Side-chain variants of a minibinder against a DUF2732 protein

The target is a DUF2732 domain-containing protein from Morganellaceae.

Target sequence: MDIEQLIKINREDERKAMAERSASRLENIASHILANKLDHAASAELLMSEAENIEHQAQELEYV

Starting binder sequence: SPPISLAEFTRKLAIIVIEARDAMEDNPEAARELTVLAAVGLTKYTRGQMTAKEVVDELIDFIDENVEDEEDRENFKARLRQAGEEAS

The predicted pose of the binder on its target:
């Protein structure tokens, strides 16, 4: 395996790790809404905040 | 044209969910359930377990059953279809 292939695999691994953290937070948001019977507005704002988190994490990945 | 990002897809679904509050104001439990369905769908989409189309189709079915006003119902469904297409 040459160095270019190793770099490509490493970046793919980082993308998968970030995606799994986002999936876990989305799953936790669903569980939190159900457990606490959050109102509609609070529930929707949690989703919007997660969209912002995902975008910021994607931008940080490009700065290496 | 490449698919929109997870962040943009999440934002689009969140906006629709926020707006659905007024269409379901007499049924706050349904509004909460729609938000949970969106969050669960996005989780599965992110893990590769559901396609964007599958996620939005479940939301469309829920809207169809729970939004009483026909104009609101059709507007939400059209926006969901577009988001699913853009994320596909």
């Amino acid at each position: 395996m040459d160095i270019e292939q190793l770099i490509k695999i490493n970046r793919e691994d980082e993308r998968k790790a970030m995606a799994e953290r986002s999936a876990s937070r989305l799953e936790n948001i669903a569980s939190h809404i159900l457990a606490n019977k959050l109102d509609h507005a609070a529930s929707a704002e949690l989703l919007m905040s997660e969209a912002e988190n995902i975008e910021h994490q994607a931008q940080e990945l490009e700065y290496v | 044209s490449p698919p929109i990002s997870l962040a943009e897809f999440t934002r689009k679904l969140a906006i629709i969910v926020i707006e659905a509050r007024d269409a379901m104001e007499d049924n706050p439990e349904a509004a909460r359930e729609l938000t949970v369905l969106a969050a669960v769908g996005l989780t599965k989409y992110t893990r590769g377990q559901m396609t964007a189309k599958e996620v939005v189709d479940e939301l469309i079915d829920f809207i169809d059953e729970n939004v009483e006003d026909e104009e609101d119902r059709e507007n939400f469904k059209a926006r969901l279809r577009q988001a699913g297409e853009e994320a596909s």

All structures and changes in binding are computational predictions, and none has been checked by measurement.

The starting binder serves as the first reference. The first variant changes binder Arg47 to Lys, where the arginine forms salt bridges with target Glu20 and Glu27 and rests against target Ala23. The swap is a predicted loser for binding, by a wide margin. No reliable bound arrangement emerges. Lysine keeps the charge, so arginine's reach and broad guanidinium group are probably needed to span both glutamates.

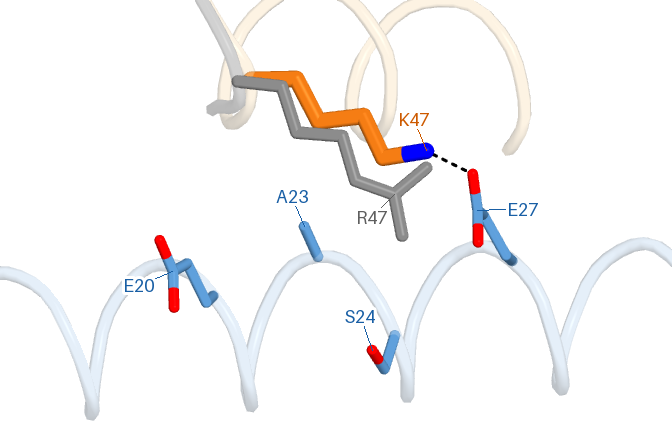
Binder Arg47 to Lys near target Glu20 and Glu27, with the old side chain gray, the new one orange and target residues blue. These views use one predicted model apiece and draw its polar contacts as dashes; a bond that most other predictions lack is treated as absent in the text.

Binder Arg32 to Tyr is paired with Ala39 to Trp. The arginine touches target Ile33 and Lys37 and hydrogen bonds to the backbone of target Lys37 and Leu38, while the alanine meets target Ala30. With both swaps, engagement will likely be severely impaired. The binder cannot be placed with confidence. Lost hydrogen bonds or aromatic crowding could be responsible.

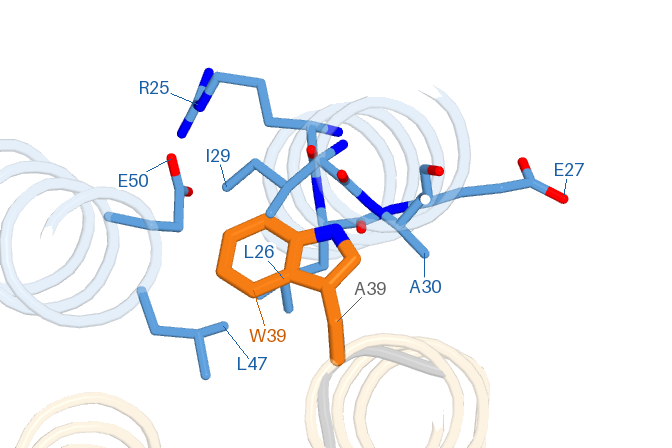
Binder Ala39 to Trp, overlaid on the reference pose, near target Leu26, Ala30 and Leu47.

Binder Leu6 to Val and Thr10 to Lys alter first-helix residues that touch target Ile54 and Ala51, respectively. Binding is expected to fall far below that of the reference. The pose is uncertain. The pair may shorten a nonpolar contact while burying a charge, but the effects cannot be separated.

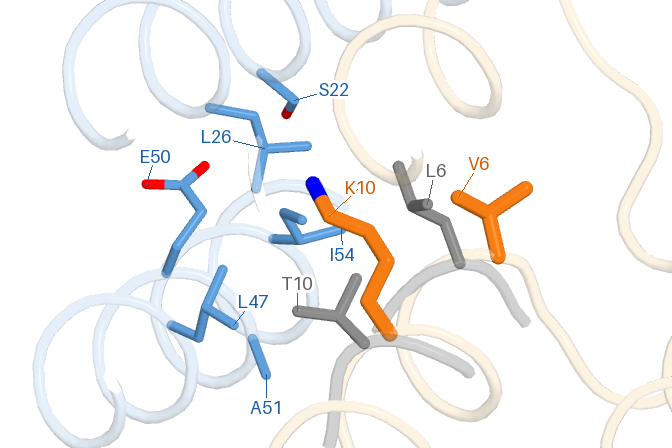
Binder Leu6 to Val and Thr10 to Lys, overlaid on the reference pose, near target Ala51 and Ile54.

Binder Thr35 to Val replaces a second-helix residue lying against target Ser43 and Leu47. Predicted affinity is greatly improved, and this variant becomes the reference. Valine retains the contact with target Ser43. It has threonine's shape with a methyl in place of the hydroxyl, which probably makes it easier to bury.

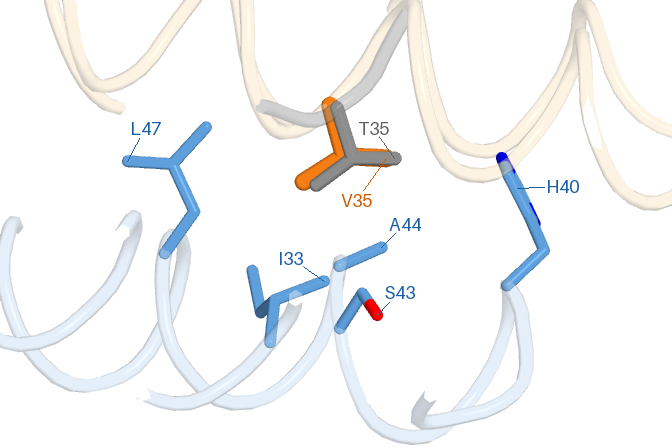
Binder Thr35 to Val beside target His40, Ser43 and Leu47.

Binder Ala14 to Met lengthens a side chain that sits against target Leu47 and Met48. Modelled binding drops sharply. No dependable complex results, suggesting that the helices lie too close here to admit a long side chain.

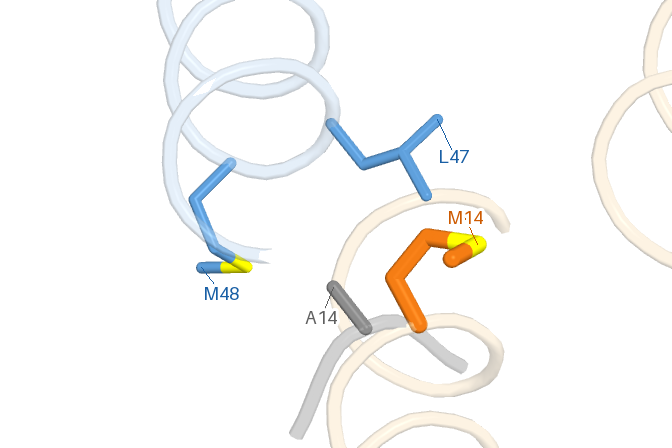
Binder Ala14 to Met beside target Leu47 and Met48.

Binder Thr43 to Tyr replaces a residue that contacts target Ala23 and Glu27 and hydrogen bonds to the latter's backbone. According to the prediction, the swap makes the binder much worse at holding the target. Its placement is unresolved. Tyrosine also has a hydroxyl, but the ring probably carries it too far out and crowds the target helix.

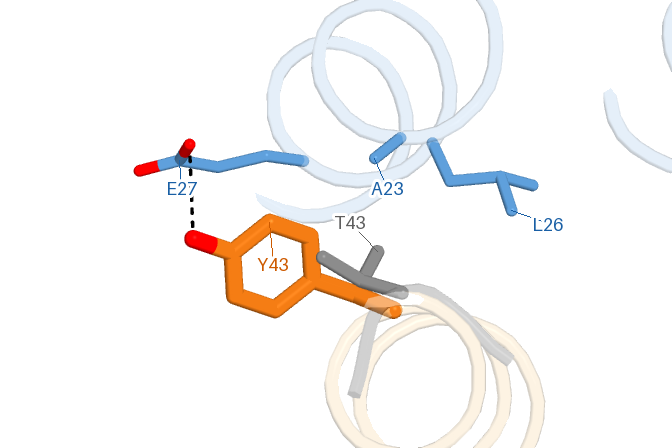
Binder Thr43 to Tyr beside target Ala23, Leu26 and Glu27.

Binder Ala7 to Met changes a first-helix position that abuts target Ile54 and Glu55. This swap ranks as a heavy loser for predicted binding. The new contacts cannot be assigned, though a tight space suited to a methyl group would account for the result.

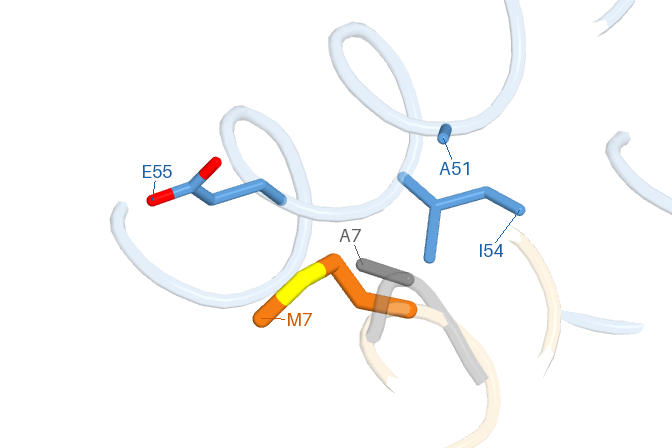
Binder Ala7 to Met beside target Ala51, Ile54 and Glu55.

Binder Thr10 to Ile alters a residue that touches target Leu47 and Ala51 in the current reference. If the binder takes on this swap, its engagement will likely be impaired. Isoleucine keeps both contacts and also reaches target Leu26, so the contacts alone do not explain the decline.

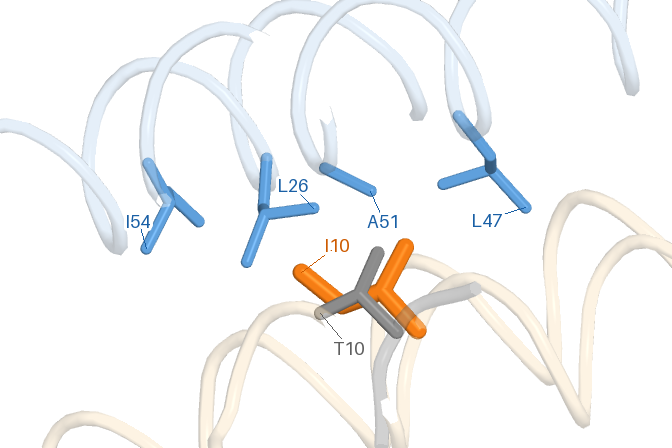
Binder Thr10 to Ile beside target Leu26, Leu47 and Ala51.

Binder Thr43 to Leu is combined with Thr46 to Gly. The former threonine bonds to the backbone of target Glu27, and the latter covers target Ala19 and Ala23. Binding is expected to decrease steeply relative to the reference. No trustworthy pose is obtained. Leucine cannot make the hydrogen bond, and glycine gives up packing and may loosen the helix, so either could contribute.

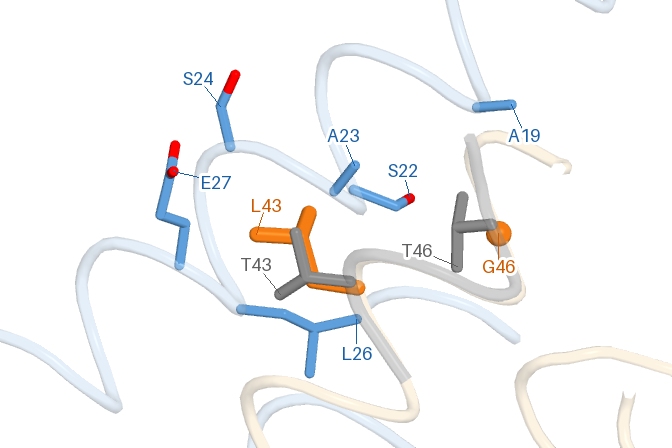
Binder Thr43 to Leu and Thr46 to Gly, overlaid on the reference pose, near target Ala19, Ala23 and Glu27.

Binder Ile15 to Met and Arg21 to Gly replace residues that lean on target Met48 and His40, respectively. Computed affinity is improved, and both swaps join Val35 in the reference. Each new residue only grazes its partner, but the backbones of binder Ile18 and Ala31 gain hydrogen bonds to target His40. Removing the arginine may let the histidine settle closer, although neither swap is tested alone.

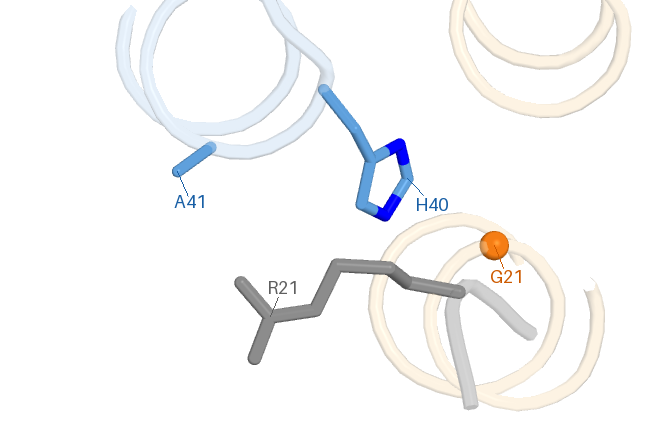
Binder Arg21 to Gly beside target His40 and Ala41.

Binder Asp22 to His accompanies Ala39 to Met. The aspartate makes marginal contact with target His40, and the alanine faces target Ala30. Modelled binding holds roughly steady, and the reference is kept. The new histidine remains peripheral, while methionine adds target Leu26, Ile29 and Leu47. Losses nearby may offset this, as binder Leu42 and Thr43 no longer pack against target Leu26 and Glu27, respectively.

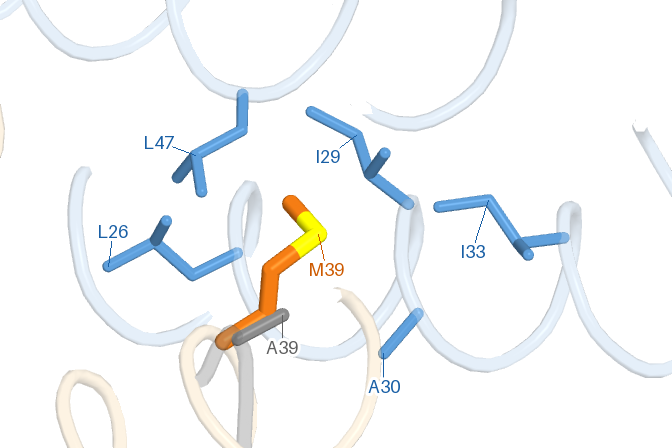
Binder Ala39 to Met beside target Leu26, Ile29, Ala30 and Leu47.

Binder Ile18 to Ser shrinks a residue that touches target Ala44 and bonds through its backbone to target His40. The prediction has the binder holding the target better, and the swap is carried forward. Serine keeps the backbone bond but gives up the packing. Target His40 loses its bond to binder Ala31, gaining backbone and side-chain hydrogen bonds with binder Asp22 and contact with binder Val35. The smaller residue plausibly lets the histidine seat more favorably.

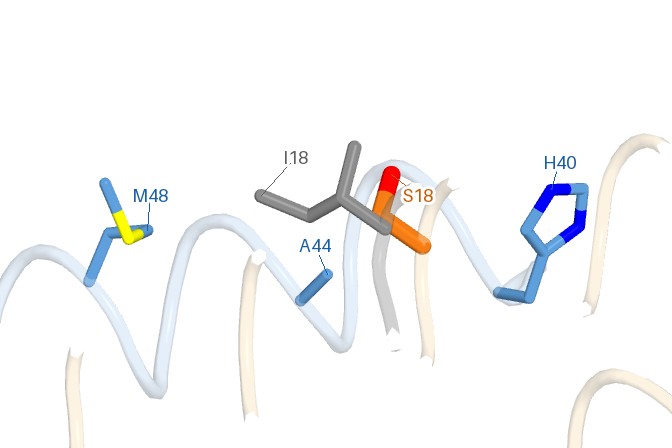
Binder Ile18 to Ser beside target His40, Ala44 and Met48.

Binder Ala39 to Thr modestly enlarges the residue opposite target Ala30. The swap is about neutral for predicted binding and is not retained. Threonine also reaches target Leu26, Ile29 and Leu47, while binder Leu42 shifts from target Leu26 to Leu47. Packing seems to be redistributed with little net benefit.

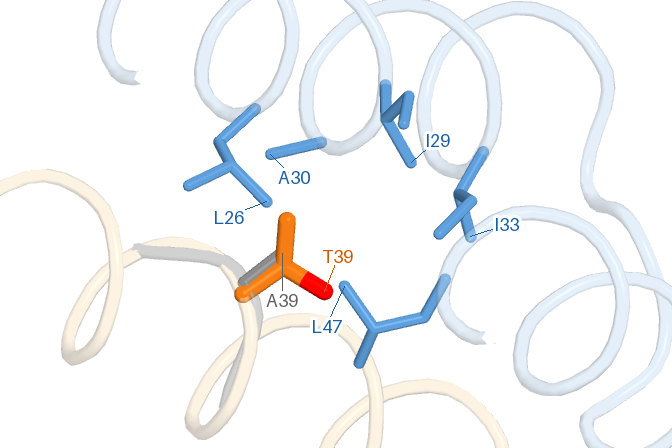
Binder Ala39 to Thr beside target Leu26, Ile29, Ala30 and Leu47.

Binder Ala38 to Trp puts a large ring where alanine only brushes target Leu47. Engagement with the target will likely be strongly impaired. Tryptophan lies against target Ala44 and Leu47, but binder Ala14 loses that leucine and binder Ser18 loses its bond to target His40. The ring may act as a wedge that displaces the binder's first helix.

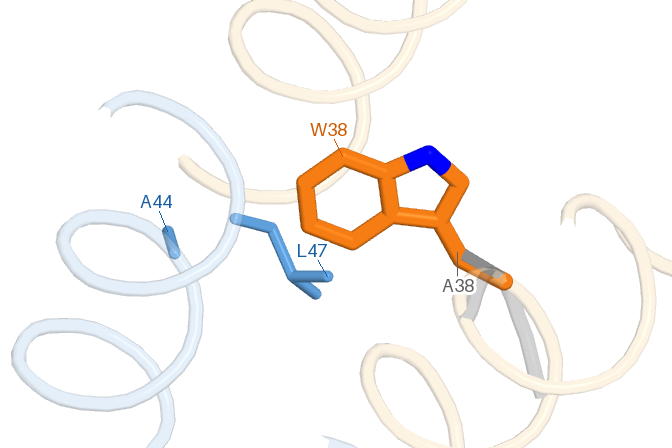
Binder Ala38 to Trp beside target Ala44 and Leu47.

Binder Ala39 to Arg brings a long, charged side chain to the contact with target Ala30. Binding is expected to be far weaker than in the reference. Arginine meets target Leu26, Ala30 and Leu47, and binder Arg32 lets go of target Ile33 and Lys37 and touches target Asp39. Since methionine and threonine are tolerated here, charge in a nonpolar patch is the likely problem.

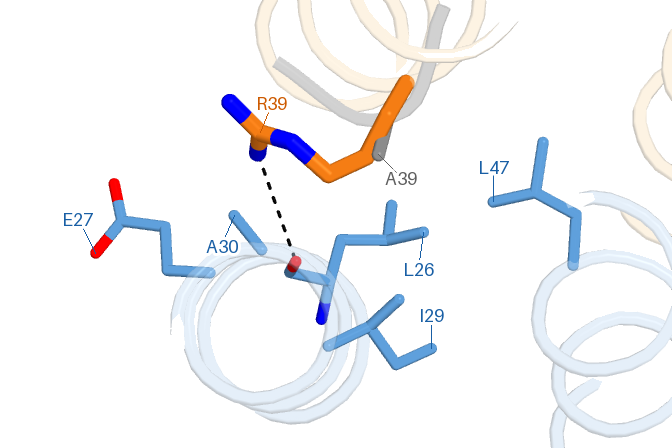
Binder Ala39 to Arg beside target Leu26, Ala30 and Leu47.

Binder Ala14 to Thr adds a short branch at the contact with target Leu47 and Met48. Modelled binding stays about level, leaving the reference in place. Threonine keeps both partners and adds target Ala44, while binder Ser18 loses its bond to target His40 and binder Leu42 leaves target Leu26. The site apparently accommodates a small increase in size, though not methionine's length.

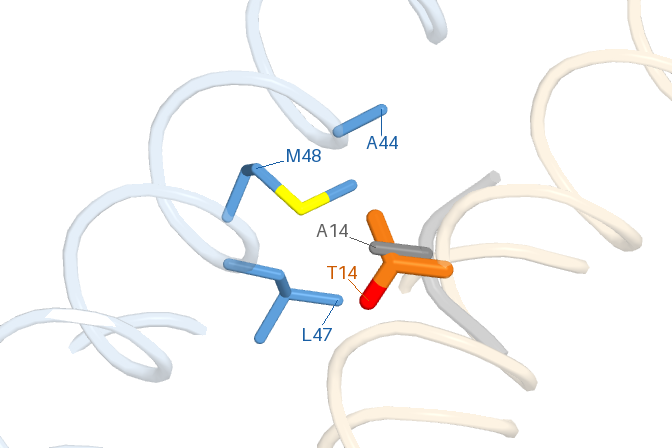
Binder Ala14 to Thr beside target Ala44, Leu47 and Met48.

Binder Val36 to Arg replaces a residue nestled against target Ile33 and Leu34. By prediction, the binder is about as good at holding the target as before, and the swap is not kept. Arginine preserves these contacts and adds target Ala30, presumably through its aliphatic stem. That may balance the loss of the bonds from binder Arg32 to the backbone of target Lys37 and Leu38.

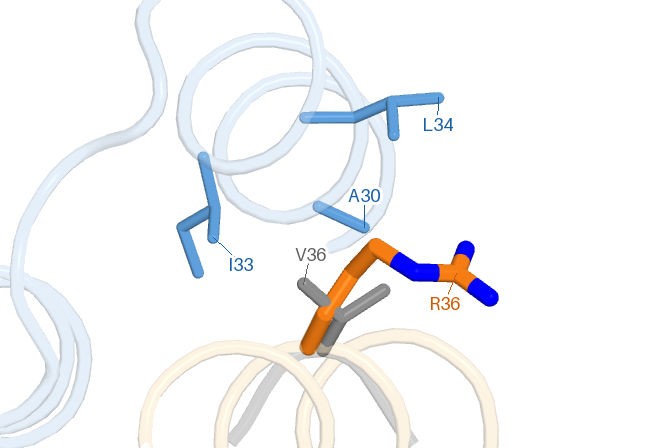
Binder Val36 to Arg beside target Ala30, Ile33 and Leu34.

Binder Gln82 to Glu changes a fourth-helix residue with no persistent target contact. The swap counts as essentially neutral for predicted binding, and the reference stands. Glutamate likewise stays clear of the target, probably too distant for its charge to matter.

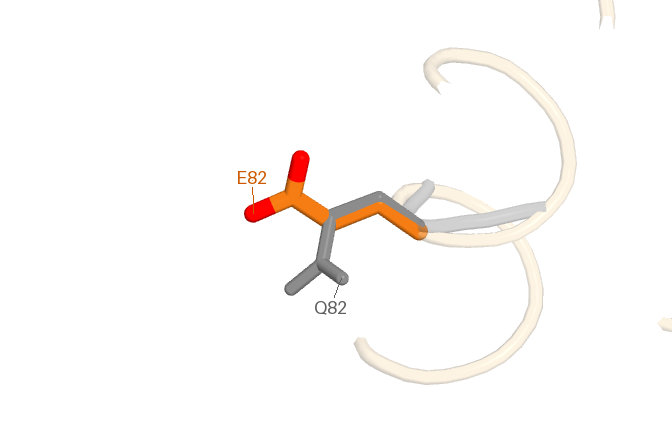
Binder Gln82 to Glu, with no target residue near enough to be drawn.

Binder Val17 to Tyr enlarges a residue that only skims target His40 in the reference. With this swap, engagement will likely be impaired. Tyrosine reaches target Leu47, but target His40 loses its bond to the backbone of binder Asp22 and its contact with binder Val35. Disturbing the histidine's surroundings seems to cost more than the new packing returns.

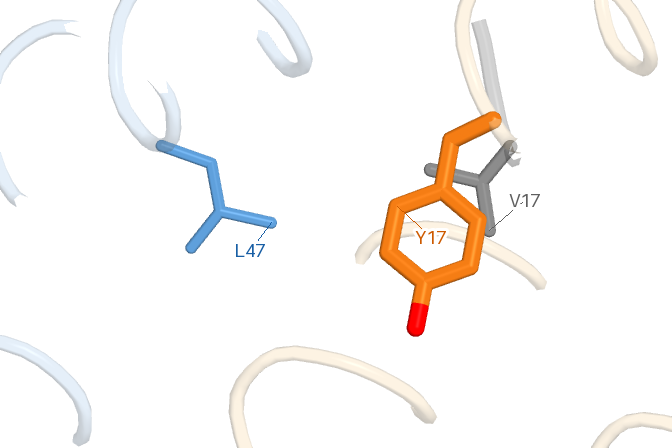
Binder Val17 to Tyr beside target Leu47.

The best design overall carries Ile15 to Met, Ile18 to Ser, Arg21 to Gly and Thr35 to Val. It is predicted to bind far better than the start, and its interface is modelled with confidence.

Final binder sequence: SPPISLAEFTRKLAMIVSEAGDAMEDNPEAARELVVLAAVGLTKYTRGQMTAKEVVDELIDFIDENVEDEEDRENFKARLRQAGEEAS

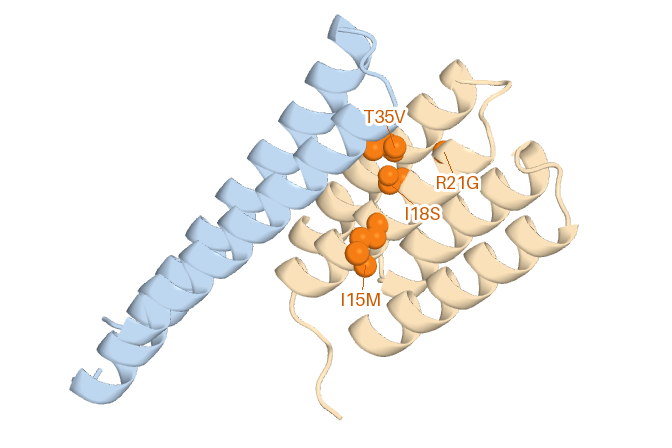
The whole final complex, with the target pale blue, the binder pale orange and the side chains that differ from the start as orange spheres.

Against this target, the predictions favor two binder helices that fit closely through small or nonpolar side chains and are secured by polar contacts. On the binder's second helix, they favor arginine at 47 for target Glu20 and Glu27, threonine at 43 for the target backbone, and valine over threonine at 35. On the first, they favor alanine at 7, threonine at 10, and alanine or threonine at 14. Target His40 appears best served by small binder residues, Ser18 and possibly Gly21, with hydrogen bonds from binder Asp22. Binder Arg11 pairs with target Glu55, binder Arg32 bonds to the target loop, and binder Leu6, Met15, Leu42 and Thr46 supply packing, though none of these is varied alone.

Binder positions 36 and 39 allow some latitude without predicted gain. The changes to avoid are long or aromatic side chains at binder positions 7, 14, 17, 38 and 43, arginine at 39, and lysine at 47. Added contacts from a larger side chain do not raise predicted affinity in this series, and they often displace existing ones.